Designing a minibinder against MepB

The target is the MepB protein from the Terrabacteria group, possibly a single domain of it: MKSIEIIKNVFSDYKLLFNENNNSDYEGFVFESLNRTYRSRLCKKTPKKVGYFVAIWEKDSNNKNTAFSSEDNVDAYIINIIDENRKGYFLFPKDILISKKILKDKNQNGKMAFRVYPSWINELNDTAKKTKEWQNKYFIDLSNNWNV

The starting design is a 94-residue minibinder: DDDDDDDDSDDDGDDFLFDFLLKNAHSLRSRVRRSAGNLERARRILKLALRFAKNAKDLAKATGDPRFVELATLFAEIAHNAKRPIRKLIKRLQ

Here is the predicted structure of the unmutated complex.
Amino acid sequence: MKSIEIIKNVFSDYKLLFNENNNSDYEGFVFESLNRTYRSRLCKKTPKKVGYFVAIWEKDSNNKNTAFSSEDNVDAYIINIIDENRKGYFLFPKDILISKKILKDKNQNGKMAFRVYPSWINELNDTAKKTKEWQNKYFIDLSNNWNV
Amino acid sequence: DDDDDDDDSDDDGDDFLFDFLLKNAHSLRSRVRRSAGNLERARRILKLALRFAKNAKDLAKATGDPRFVELATLFAEIAHNAKRPIRKLIKRLQ
Repeated sequence: MKSIEIIKNVFSDYKLLFNENNNSDYEGFVFESLNRTYRSRLCKKTPKKVGYFVAIWEKDSNNKNTAFSSEDNVDAYIINIIDENRKGYFLFPKDILISKKILKDKNQNGKMAFRVYPSWINELNDTAKKTKEWQNKYFIDLSNNWNV
Repeated sequence: DDDDDDDDSDDDGDDFLFDFLLKNAHSLRSRVRRSAGNLERARRILKLALRFAKNAKDLAKATGDPRFVELATLFAEIAHNAKRPIRKLIKRLQ
């Protein structure tokens, strides 16, 4: 997994809890660090649309795809980006993903995927620009030669 | 669509980010103490501390929360302390 390099560098007290093999292209796993539980995914660059796409679904008891639940024992969600000389991660606390209707709960179905816009992605339409604006607070750029 | 509404009744996201950065500052400070004589380890710590310092500065501006100003100062101090072994070795090689 390419994203493990980022996780081990940032999370010095890293402990793997389990892998999530249903999303192998998105490098799914759950880990613990400093008494917090994190769910990790690697996003993918898409050739025809700006930004990065990440699958955030799992199998329910009926073997059907479902969004992640707000009731899971996960404190935050890490969306890693590795794109040539650009790399970094979003750290999304659980409550932010609830308020953005990404996690499933009794009042909302959640989302099985969404797009992320790190600091170096520009020239966005109005909808994507609003998304980047709220996401930006949660982004950390780890690129070697990054620009704002 | 109303995600940018002026709903500031709950700053749980800000508190989480503060706690995350604070825990990492303590971890990095401990790693600086353990990195004496290892330039590669010190350089990795320096790089990460500078990036967390920038993140804290940006959060201070975005949130108006002075706790992030304090974190930026703390990460800057950690970065400064990581530079000392590097500077000493460079001076000895001259």

The site on MepB combines hydrophobic and aromatic residues, including V10, F11, L91, P93, Y138 and I140, with charged R36, D95 and K137 and a loop around L142. The binder meets it with two helices. All structures and binding effects here come from computation, and none has been measured. Each round mutates the parent, the best design so far, and is compared with it.

Round 1: what does D1G+A62L do?

Prediction: The pair is beneficial and becomes the parent. A62, on the binder's second helix, has no stable contact, whereas leucine reaches the target's K137. Lysine's long hydrocarbon stem is a reasonable partner for leucine, which may explain the gain. Position 1, in a loop, stays off the target, but its contribution cannot be separated.

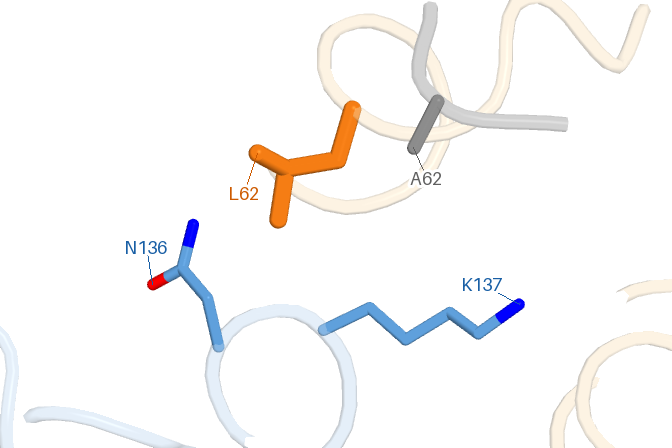
A62L beside the target's N136 and K137, with the old side chain gray, the new one orange and target residues blue. These views use one predicted model apiece and draw its polar contacts as dashes; a bond that most other predictions lack is treated as absent in the text.

Round 2: how does F16V+K23Q fare?

Prediction: It is strongly deleterious. F16, on the first helix, lies against the target's R36, D75, A76, L91 and P93. Valine keeps only R36, and the binder sits differently. Q23 removes a positive charge near R36 and hydrogen-bonds to the target's S12, but that apparently cannot offset losing the ring.

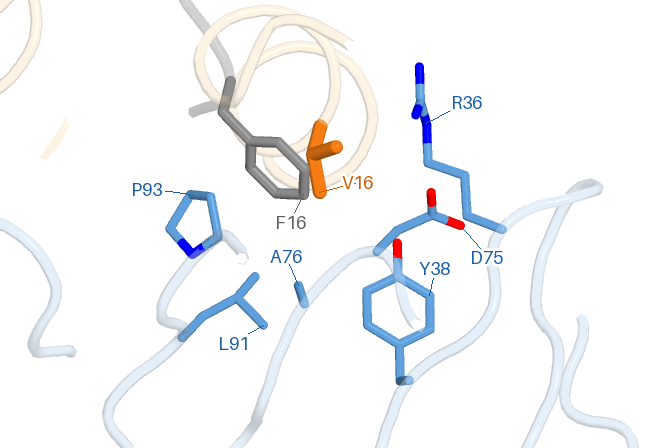
F16V with the target's R36, Y38, D75, A76, L91 and P93.

Round 3: what about F16Q+L17G+K47D+F52W?

Prediction: The set is strongly deleterious. No reliable binding arrangement emerges, so only the old contacts can guide us. Besides replacing F16, it strips away L17's packing on the target's L91, K137 and Y138, changes the lysine that holds the target's V148 to an acid, and enlarges F52. Lost hydrophobic packing is a plausible cause.

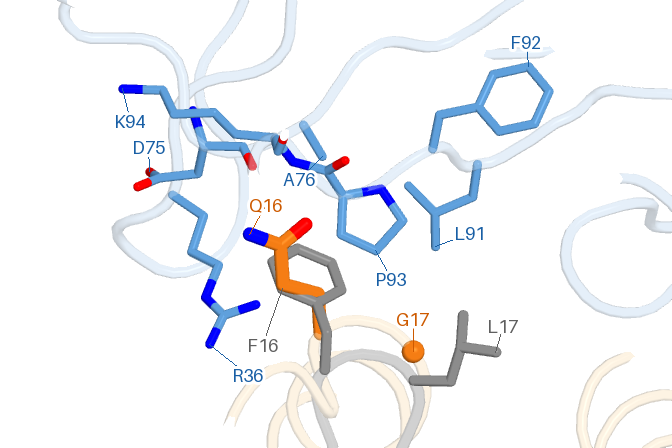
F16Q and L17G laid onto the parent's pose, near the target's R36, A76, L91 and P93.

Round 4: what happens with K47R+F52L?

Prediction: These second-helix mutations are deleterious. K47 packs against the target's V148 and hydrogen-bonds to its backbone, while arginine only grazes it. Position 52 trades a faint contact with the target's V10 for one with I140, and the binder shifts. Keeping the positive charge does not preserve the lysine's fit.

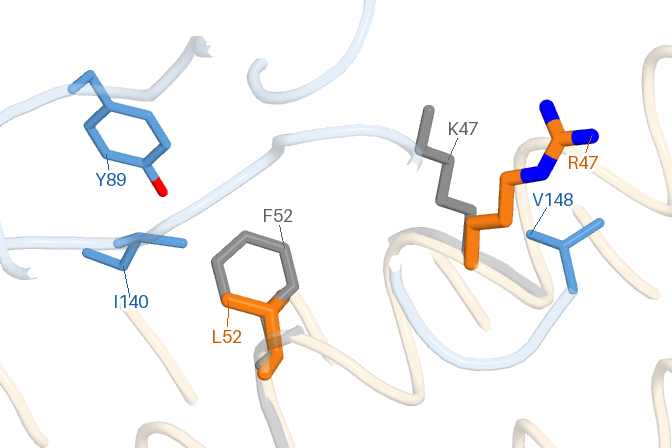
K47R and F52L near the target's Y89, I140 and V148, with the old binder laid onto the new pose.

Round 5: what is the effect of D7E+F20H?

Prediction: The effect is strongly beneficial, and this is the new parent. F20, on the first helix, rests on the target's F11, Y38 and L91. Histidine keeps F11 and L91 and adds packing and a hydrogen bond with Y89. The binder shifts, bringing F16 onto the target's Y38 and N24 to the backbone of its V10. A ring that can also hydrogen-bond seems to suit this spot, although E7, a loop residue with no lasting contact, could contribute.

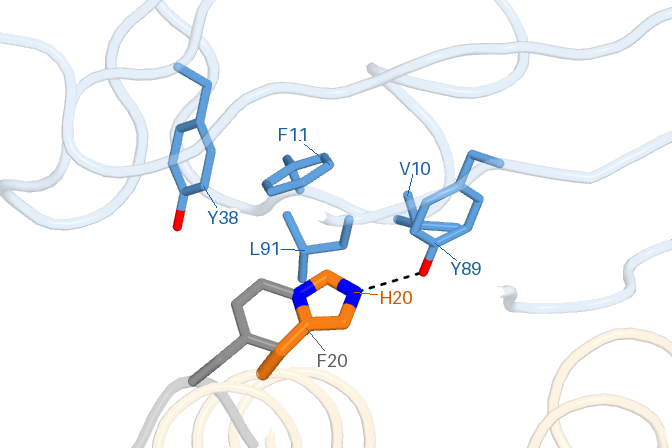
F20H among the target's V10, F11, Y38, Y89 and L91.

Round 6: how does D12P+D19T compare?

Prediction: The pair is deleterious. Proline removes a like-charge pairing with the target's D95, but may strain the first helix. Threonine gives up D19's salt bridge to the target's R36. Either cost could outweigh the relief.

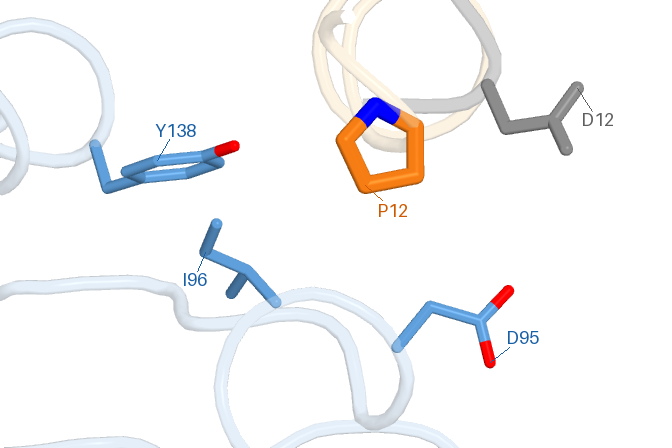
D12P near the target's D95, I96 and Y138.

Round 7: what comes of E7W+F16M+D19E+F52L?

Prediction: A strongly deleterious result. W7 stays clear of the target, and E19 keeps the R36 salt bridge. Methionine reaches most of F16's partners but misses the target's Y38. F52 packs on the target's V10 and I140 in this parent, whereas leucine only brushes I140. Flexible or smaller side chains may fill these surfaces less well than flat rings.

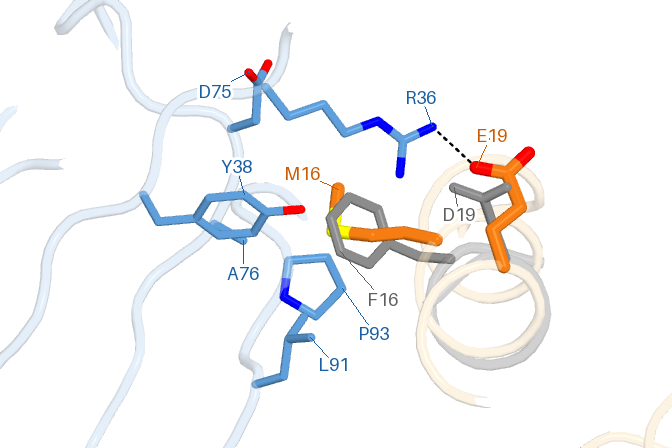
F16M and D19E with the target's R36, Y38, A76, L91 and P93.

Round 8: what does R31N+L62R do?

Prediction: It is deleterious. N31, on the first helix, loses a light touch on the target's N9. R62 hydrogen-bonds to the backbone of the target's N136 but gives up leucine's packing on K137, perhaps because the positive charges repel.

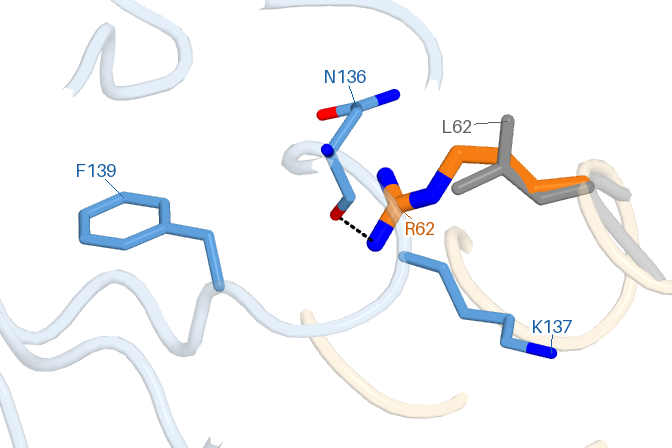
L62R beside the target's N136, K137 and F139.

Round 9: how does S27A+R51I fare?

Prediction: The pair is neutral, and the parent stays. Alanine loses a hydrogen bond to the target's S12. Isoleucine, on the second helix, loses one to the backbone of the target's S143 but still packs on L142. Neither bond appears essential.

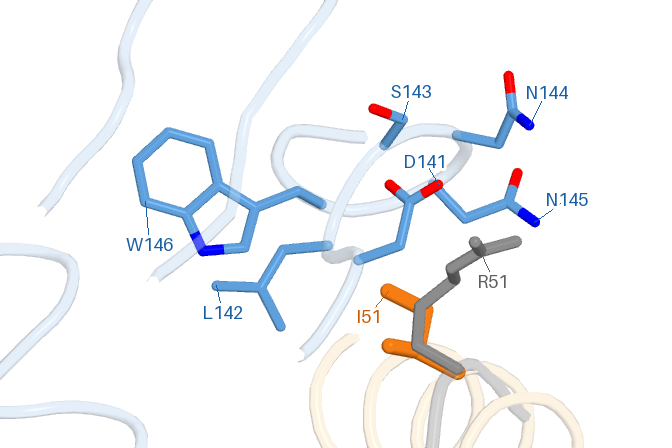
R51I along the target's D141 to W146.

Round 10: what about D3S+F16L+L21N+L62I?

Prediction: Together they are strongly deleterious. S3 makes no lasting contact, N21 loses a slight one with the target's I140, and I62 exchanges the target's N136 for Y138. Leucine at 16 misses the target's P93, and as the binder shifts, D14 and L17 both let go of the target's K137. Losing F16's ring is again a suspect, though never tested alone.

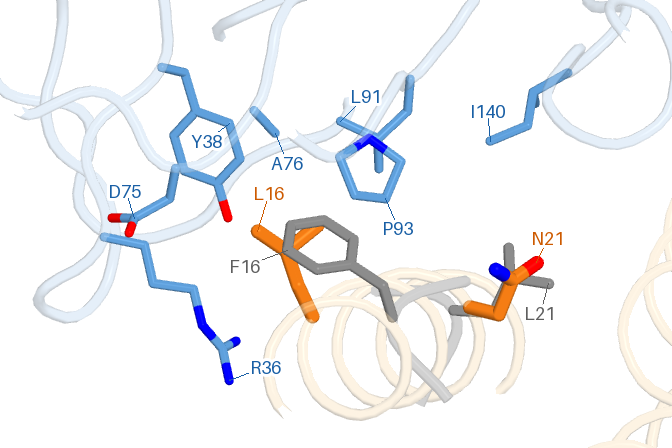
F16L and L21N with the target's R36, Y38, A76, L91, P93 and I140.

Round 11: what happens with L48F+F52W?

Prediction: Enlarging these second-helix residues is deleterious. F48 packs on the target's L142 and N145, where leucine only skims N9, V10 and L142, and W52 keeps the target's V10 and I140. The contacts do not explain the loss.

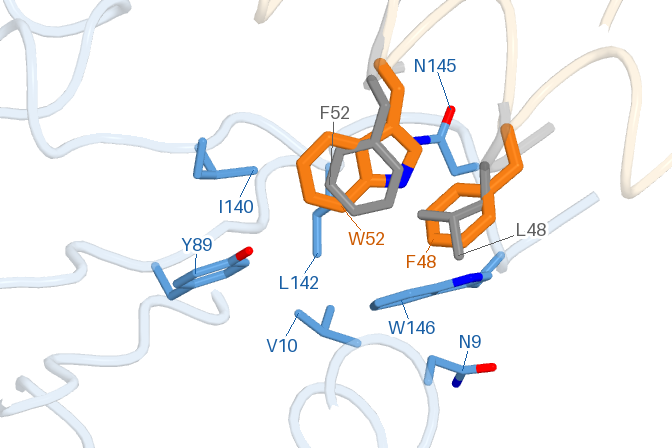
L48F and F52W near the target's V10, I140, L142 and N145.

Round 12: what is the effect of R51N+L59R?

Prediction: The effect is neutral, so neither is kept. N51 retains packing on the target's L142 and replaces the S143 bond with bonds to W146 and the nearby backbone. R59 trades packing on the target's K137 for backbone bonds to K137 and F139, while binder D14 and L17 lose K137. Gains and losses may cancel.

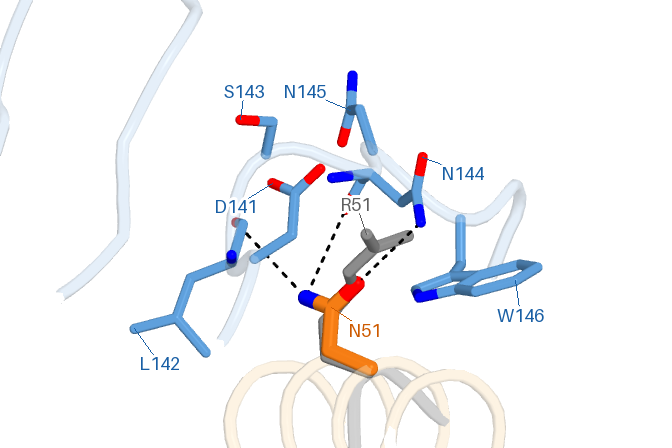
R51N along the target's D141 to W146.

Round 13: how does D10L+N24H compare?

Prediction: This first-helix pair is deleterious. L10 makes a backbone hydrogen bond to the target's K137, which aspartate only grazes. H24 keeps asparagine's hold on the target's V10 and adds F11. However, the binder shifts, F16 loses the target's Y38 and K47 loses its W146, which may cost more than is gained.

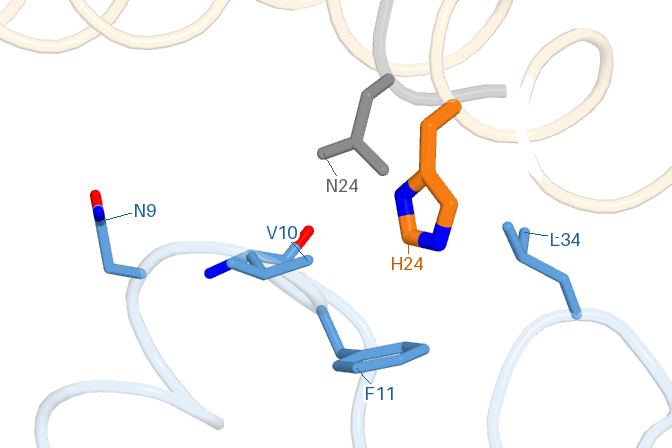
N24H near the target's N9, V10, F11 and L34.

Round 14: what comes of D10N+G13T+R51N+D58K?

Prediction: The combination is beneficial and becomes the parent. N10, like aspartate, only brushes the target's K137. Where glycine offers little, T13 packs on the target's P93 and Y138 and hydrogen-bonds to K137 and Y138. N51 again swaps the target's S143 for W146. D58 has no stable contact, but lysine reaches the backbone of the target's N136 and F139. The new contacts at 13 and 58 are plausible contributors, though neither is isolated.

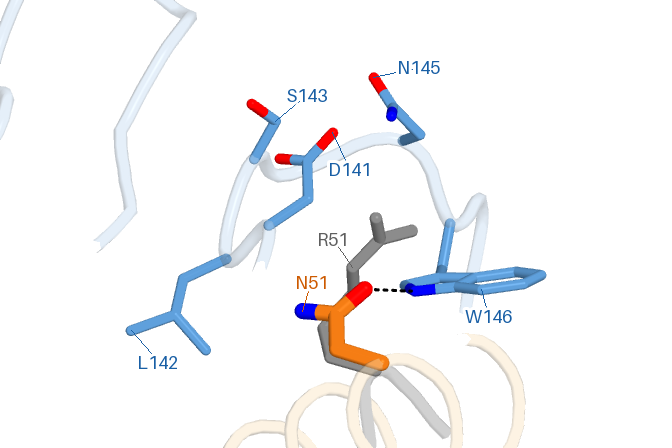
R51N with the target's D141, L142, S143, N145 and W146.

Round 15: what does D3G+D14N do?

Prediction: It is neutral, leaving the parent in place. Position 3 stays off the target, and N14 replaces the salt bridge to the target's K137 with a hydrogen bond. A polar partner seems sufficient here.

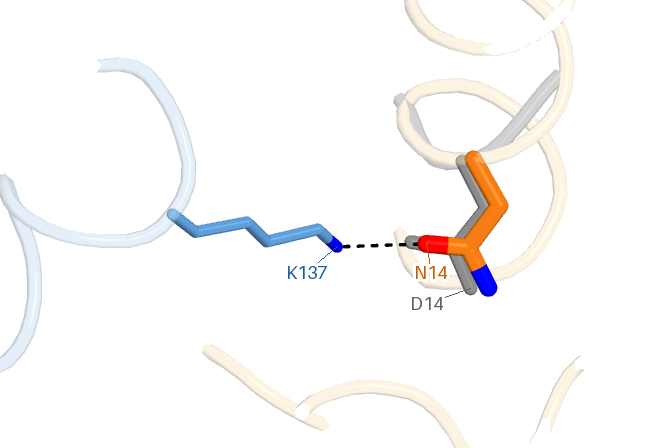
D14N beside the target's K137.

The best design comes from round 14 and carries D1G+D7E+D10N+G13T+F20H+R51N+D58K+A62L. It is predicted to be far better than the start, with a confidently modelled interface: GDDDDDEDSNDDTDDFLFDHLLKNAHSLRSRVRRSAGNLERARRILKLALNFAKNAKKLAKLTGDPRFVELATLFAEIAHNAKRPIRKLIKRLQ

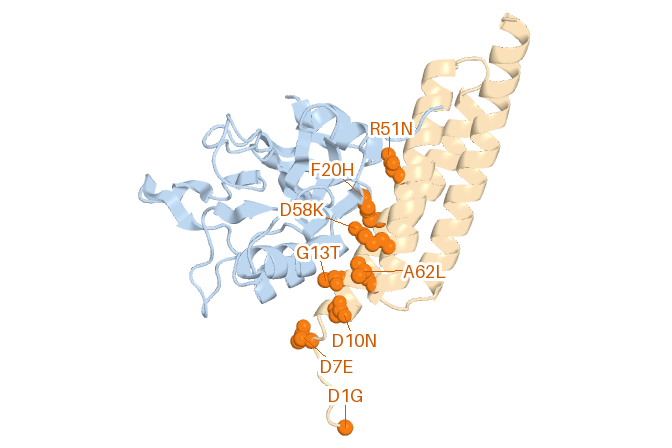
The final complex, with the target pale blue, the binder pale orange and side chains that differ from the start as orange spheres.

What does MepB want from a binder? On the first helix, the predictions favor phenylalanine at 16 against the target's R36, Y38, A76, L91 and P93, and histidine at 20 to pack and hydrogen-bond with its Y89. Threonine at 13 and leucine at 17 cover the target's K137 and Y138, with a polar partner for K137 at 14 and an acid at 19 facing R36.

On the second helix, they favor lysine at 47 by the target's V148, phenylalanine at 52 on its V10 and I140, lysine at 58 reaching its backbone, and leucine at 62 on its K137. Binder positions 27 and 51 appear more tolerant. Since mutations always come in groups, each preference is an inference. The predictions argue against replacing F16 or F52, putting proline at 12 or arginine at 62, and adding bulk merely to gain contacts.